Target, a DUF2283 domain-containing protein from Bacillaceae: MIKRIEFNKEVKIGYIQVIKEIKAGMVHETDELKVNPYINLDLDKDNRIIGLEIFRDEANALKNASSKDNFYLKRDNMYSLRLNDNEVASRYSYLGLEFCFSEENHRGFIGFDILDISKYPEKTL

Starting binder, a 112-residue nanobody (VHH): EVQLVESGGGLVQAGGSLRLSCVASGITYISFIMAWYRQPPGNERDWVATILHKRTTYADSVKGRFTVSRDNAKNTLYLQMNSLEPEDTATYYCWDGYFEIWGQGTLVTVSS

The site centers on the target's strands, where hydrophobic Val11, Ile13, Tyr15 and Phe55 mix with polar Asn8 and Gln17 and acidic Glu6 and Glu53. Val11 sits in an adjoining loop, as do Lys3, Glu10 and Ile22. The nanobody starts out touching this surface with all three CDR loops and with framework residues Tyr37 and Trp47. Numbering runs sequentially along each chain rather than following an antibody scheme.

All structures and effects on binding here are computed, not measured, and reflect how a structure prediction model judges the interface.

## Mutant 1

F32Y+R55K+G97N ranks far lower than the starting design. In CDR1, Tyr32 gains a hydrogen bond to the backbone of target Ile22 but loses Phe32's backbone bond to target Glu6. In CDR3, Asn97 bonds to target Asn8 instead of Lys3, while CDR2's Lys55 still rests on target Phe55. Contacts with target Glu10 and Val11 also thin out, suggesting that the whole binder shifts.

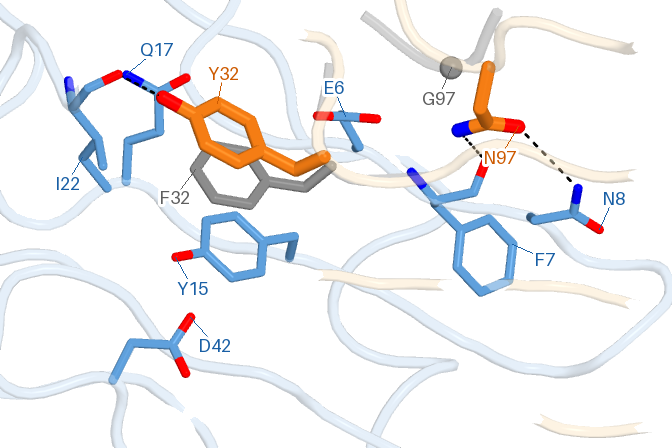
F32Y and G97N near target Glu6, Asn8 and Ile22, with old side chains gray, new ones orange and target residues blue. Only one of the repeated predictions is pictured each time, with dashes for its possible hydrogen bonds; the discussion ignores those that don't recur across predictions.

## Mutant 2

A35G+T50L+L52K underperforms badly in silico, and the model cannot place it with confidence. Ala35 had only grazed target Asn8, but in CDR2, Thr50 covered target Val11 and Leu52 lay against Ile13, Tyr15 and Glu53. A charged lysine may suit that largely hydrophobic patch poorly, though any of the mutations could be responsible.

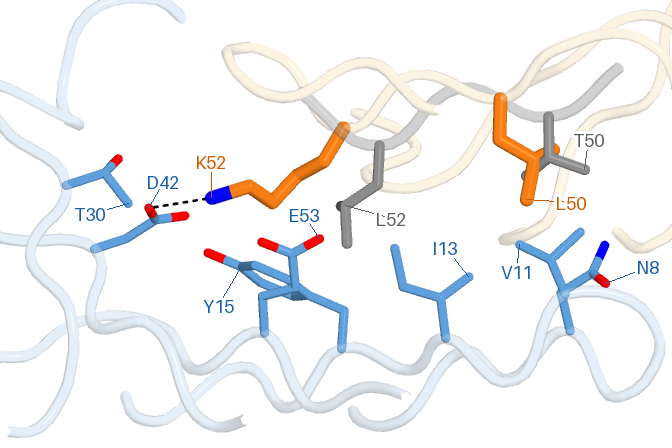
L52K and T50L beside target Val11, Ile13, Tyr15 and Glu53.

## Mutant 3

L52N+R55K also ranks far below the start. Asn52 leaves target Tyr15 and only brushes Ile13 and Glu53, and Lys55 hardly reaches target Phe55. Both replacements offer less nonpolar or flat surface, which probably loosens CDR2's packing.

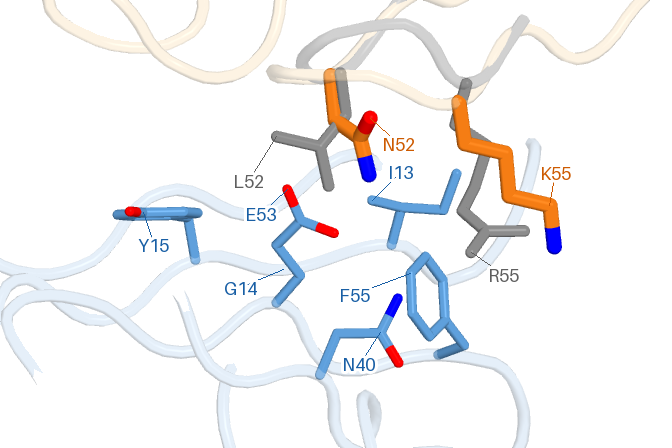
L52N and R55K near target Ile13, Tyr15 and Phe55.

## Mutant 4

With Y29F+S31P+I33H, all in CDR1, the design ranks far lower and has no reliable pose. Tyr29 had touched target Ile2, Ser31 had skimmed Glu6, and Ile33 had nestled among Glu6, Phe7, Ile13 and Gly14. A polar ring may fit that niche badly, or proline may distort the loop.

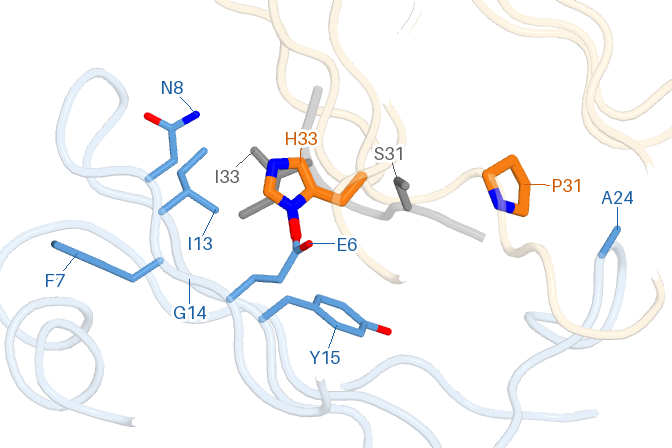
I33H and S31P near target Glu6, Phe7, Ile13 and Gly14.

## Mutant 5

Y29R+I30E+I33S underperforms heavily in silico, again without a trustworthy placement. Charged residues replace those that packed on target Ile2 and Lys23, and a small serine replaces Ile33. Stripping so much hydrophobic surface from CDR1 is a plausible cause.

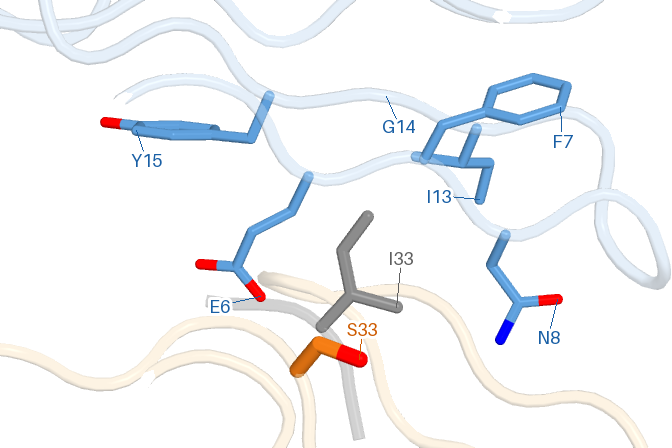
I33S beside target Glu6, Ile13 and Gly14.

## Mutant 6

F32V+I33N+E100Q ranks much lower than the start, and its position on the target is uncertain. It removes the binder's ring against target Tyr15 and Ile22, the hydrophobic side chain against Ile13, and the charge behind CDR3's salt bridge to Lys3. Their effects cannot be separated here.

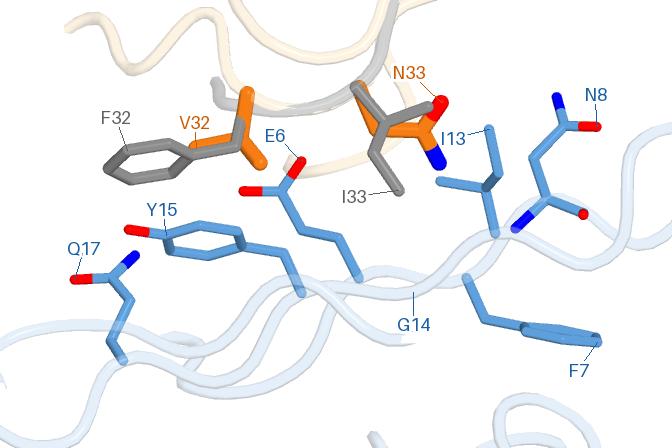
F32V and I33N, laid onto the earlier design's pose, near target Glu6, Ile13 and Tyr15.

## Mutant 7

Y98R outperforms the starting design in silico and becomes the best design so far. In CDR3, Arg98 packs against target Lys3 and Glu6 as the tyrosine did, but without its hydrogen bonds to Lys3. A positive charge near Glu6 may help, although no salt bridge appears. Elsewhere, binder Thr50 gains a hydrogen bond to target Asn8, and Tyr29 reaches target Glu21.

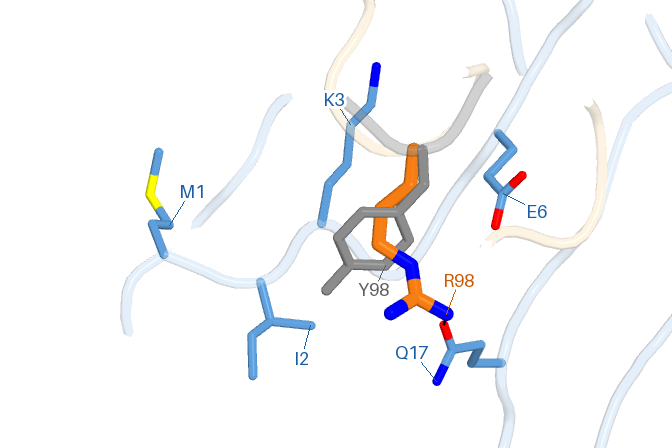
Y98R beside target Lys3 and Glu6.

## Mutant 8

Adding H53Q+T57Y in CDR2 ranks higher again, so both mutations carry forward. Binder Gln53 preserves the histidine's hydrogen bonds to target Asp42 and Glu53. The larger Tyr57 covers target Ile13 as well as Val11, and binder Leu52 now meets Phe55. Broader hydrophobic coverage could explain the gain, but neither mutation is tested alone.

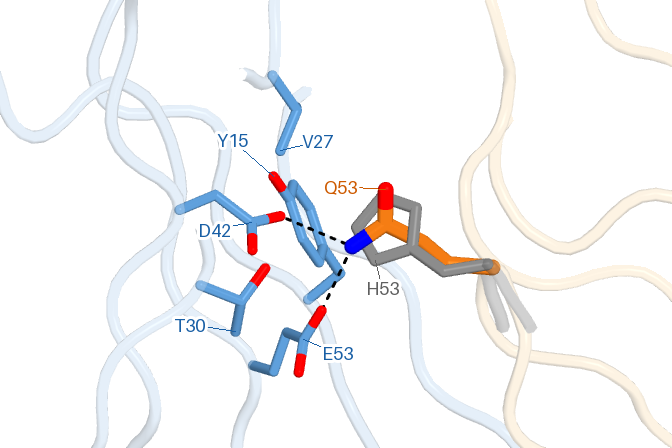
H53Q near target Asp42 and Glu53.

## Mutant 9

S31K+T50I+R98S ranks lower than mutant 8. Lys31 finds no lasting partner. Ile50 packs on target Asn8, Glu10 and Val11 but lacks the hydroxyl that bonded to Asn8. Ser98 hydrogen-bonds to target Lys3 and Glu6, yet gives up arginine's packing. Binder Phe32 also loses its backbone bond to Glu6, and binder Asp46 comes close to the like-charged target Glu10.

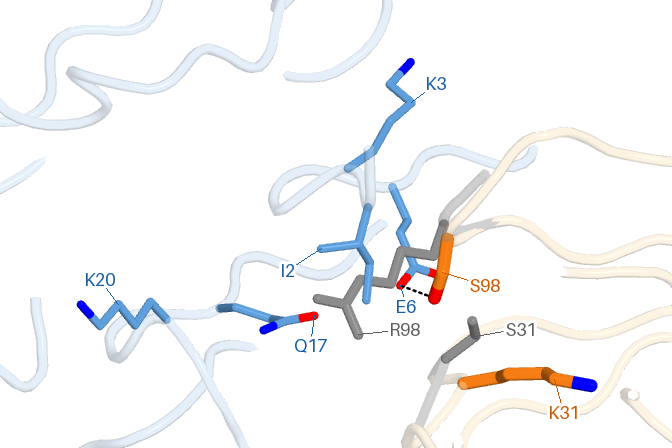
R98S and S31K near target Lys3 and Glu6.

## Mutant 10

G97P ranks about level with mutant 8, which remains the best design so far. Like glycine, proline only skims the target strand from Ile5 to Phe7. CDR3 seems to tolerate the rigid ring without profiting from it.

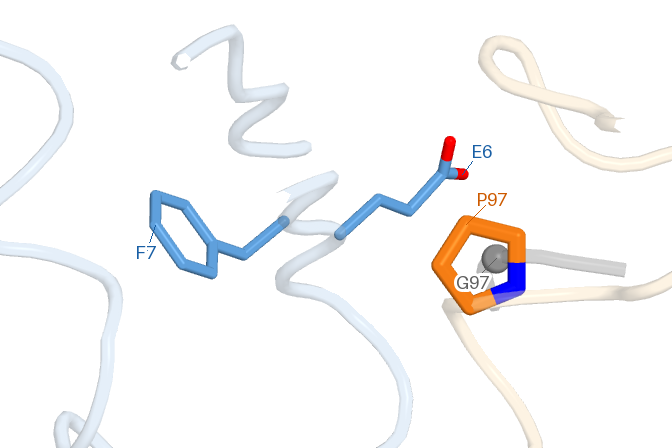
G97P next to target Glu6 and Phe7.

## Mutant 11

I33N alone underperforms sharply in silico. Asn33 keeps the backbone hydrogen bond to target Glu6 but loses isoleucine's packing on Asn8, Ile13 and Gly14, and binder Thr50 slips off Asn8 and Val11. The backbone bond is evidently not enough, and the niche seems to need a well-fitting hydrophobic side chain too.

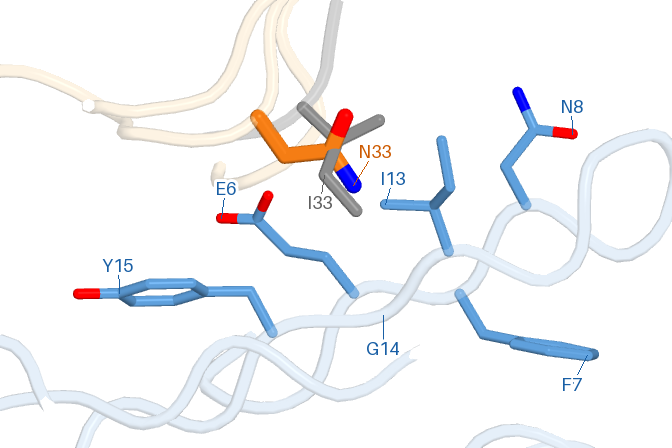
I33N among target Glu6, Asn8, Ile13 and Gly14.

## Mutant 12

I30P+Y57S+G97A ranks higher than mutant 8 and takes over as the best design so far. Ala97's methyl group packs on target Glu6, which glycine hardly touched. Pro30 gives up a backbone bond to target Ile22, and Ser57 keeps Val11 but releases Ile13, so a ring there appears dispensable. Binder Tyr29 trades its hydrogen bond to target Glu21 for bonds to Gln17 and the Lys20 backbone. The added packing or a reshaped CDR1 may contribute, but the credit cannot be divided.

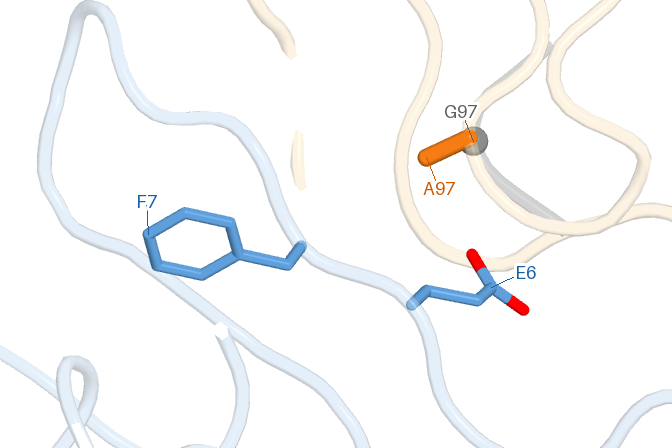
G97A against target Glu6 and Phe7.

## Mutant 13

S31G+L52F ranks far below mutant 12, with no dependable pose. Ser31 had little contact with the target, whereas Leu52 fitted among target Ile13, Tyr15, Glu53 and Phe55. Phenylalanine may be too bulky there, or glycine may leave CDR1 too flexible.

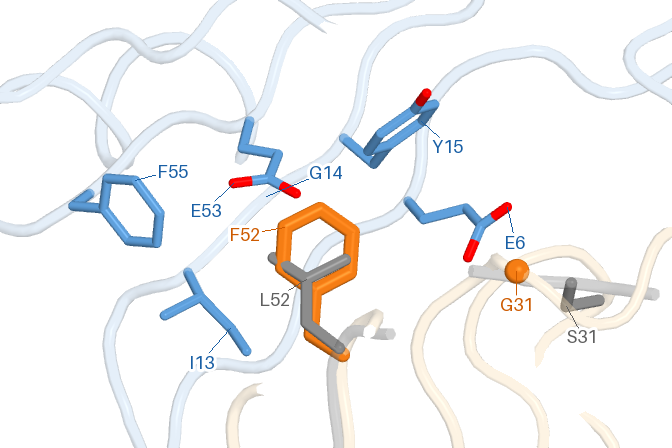
L52F and S31G, laid onto the earlier design's pose, near target Glu6, Ile13, Tyr15 and Phe55.

## Mutant 14

I33L+L52V+R98N underperforms by a wide margin in silico. Leu33 retains the backbone bond and touches target Ile13, but no longer packs on Glu6 or Gly14. The shorter Val52 misses target Phe55, and Asn98 only grazes Lys3 and Glu6. Positions 33 and 52 both stay hydrophobic, which hints that shape matters too, though the lost arginine may share the blame.

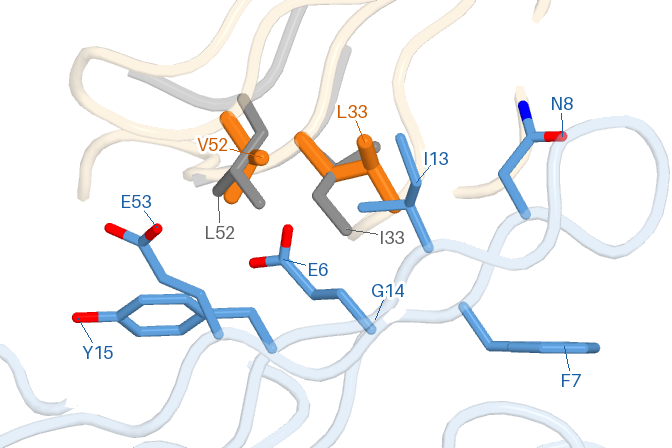
I33L and L52V near target Glu6, Ile13, Gly14 and Tyr15.

## Mutant 15

Q53E leaves the ranking essentially unchanged and is not kept. The binder's glutamine hydrogen-bonded to target Asp42 and Glu53, whereas glutamate puts a negative charge beside both. Repulsion would be expected, and the contacts do not explain why no penalty shows.

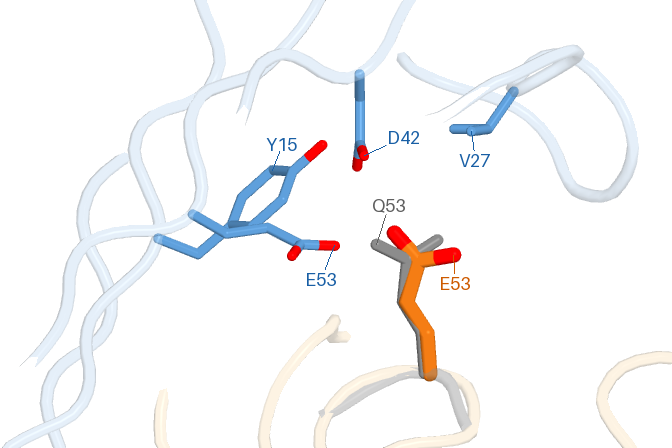
Q53E facing target Asp42 and Glu53.

## Mutant 16

T28S ranks about the same as mutant 12, which stays in place. Either side chain only brushes target Glu21, so the missing methyl group in CDR1 probably has little to do at the interface.

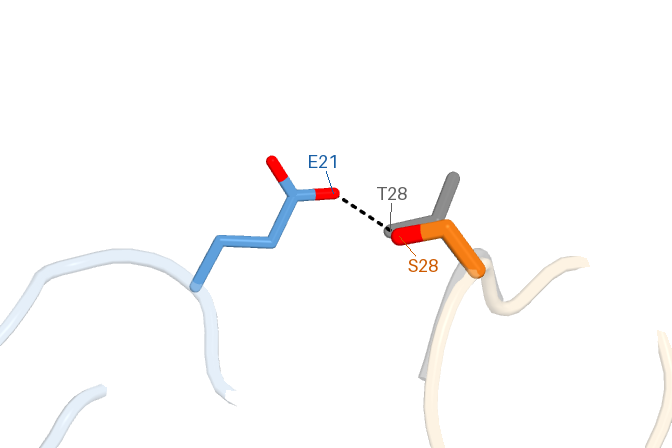
T28S near target Glu21.

## Mutant 17

R98S by itself ranks lower than mutant 12. Ser98 bonds to the backbone of target Lys3 and still touches Glu6, but loses arginine's packing on Lys3. Binder Tyr29 also lets go of target Gln17 and Lys20, turning to Glu21 and Lys23. Arginine's length and charge appear to be worth more than the new hydrogen bond.

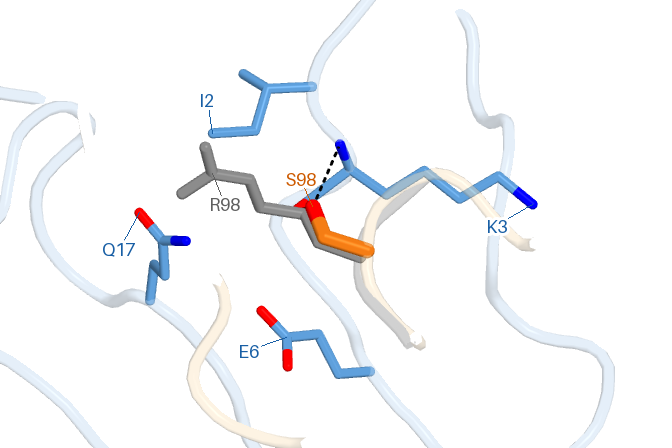
R98S beside target Lys3 and Glu6.

## What this target wants

The best design overall is mutant 12, which carries I30P+H53Q+T57S+G97A+Y98R. It ranks far higher than the start, and its interface is predicted with confidence.

Final sequence: EVQLVESGGGLVQAGGSLRLSCVASGITYPSFIMAWYRQPPGNERDWVATILQKRTSYADSVKGRFTVSRDNAKNTLYLQMNSLEPEDTATYYCWDARFEIWGQGTLVTVSS

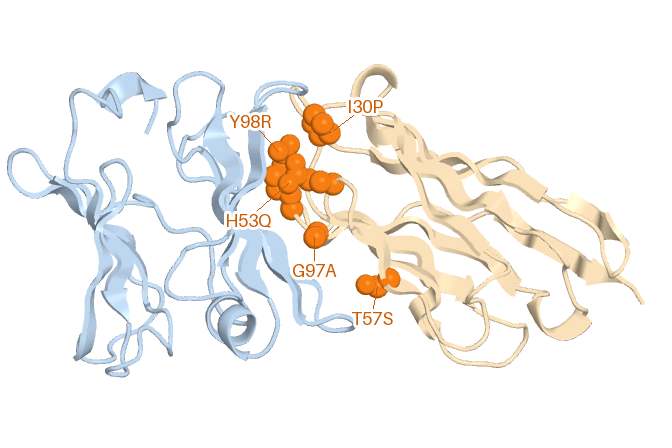
The final complex, with the target pale blue, the binder pale orange and side chains that differ from the start as orange spheres.

The predictions favor a closely fitted hydrophobic core. Binder Ile33 lies against target Ile13 and Gly14, Phe32 against Tyr15 and Ile22, and both make backbone hydrogen bonds to Glu6. Binder Leu52 spans target Ile13, Tyr15 and Phe55. The evidence is most direct for Ile33, since positions 32 and 52 change only alongside other mutations.

Around that core, the best-supported choice is a long, positive arginine at binder position 98, against target Lys3 and Glu6. The top-ranked design also has a small alanine at 97, Tyr29 and Thr50 offering hydroxyls to target Gln17 and Asn8, Arg55 resting on Phe55, and framework Tyr37 and Trp47 covering Glu10. Binder positions 28, 53 and 57 appear more forgiving.

The predictions argue against polar side chains at binder position 33 and short ones at 98, and urge caution over any change of size or polarity at 32 or 52. They give little reason to trade core packing for a new hydrogen bond.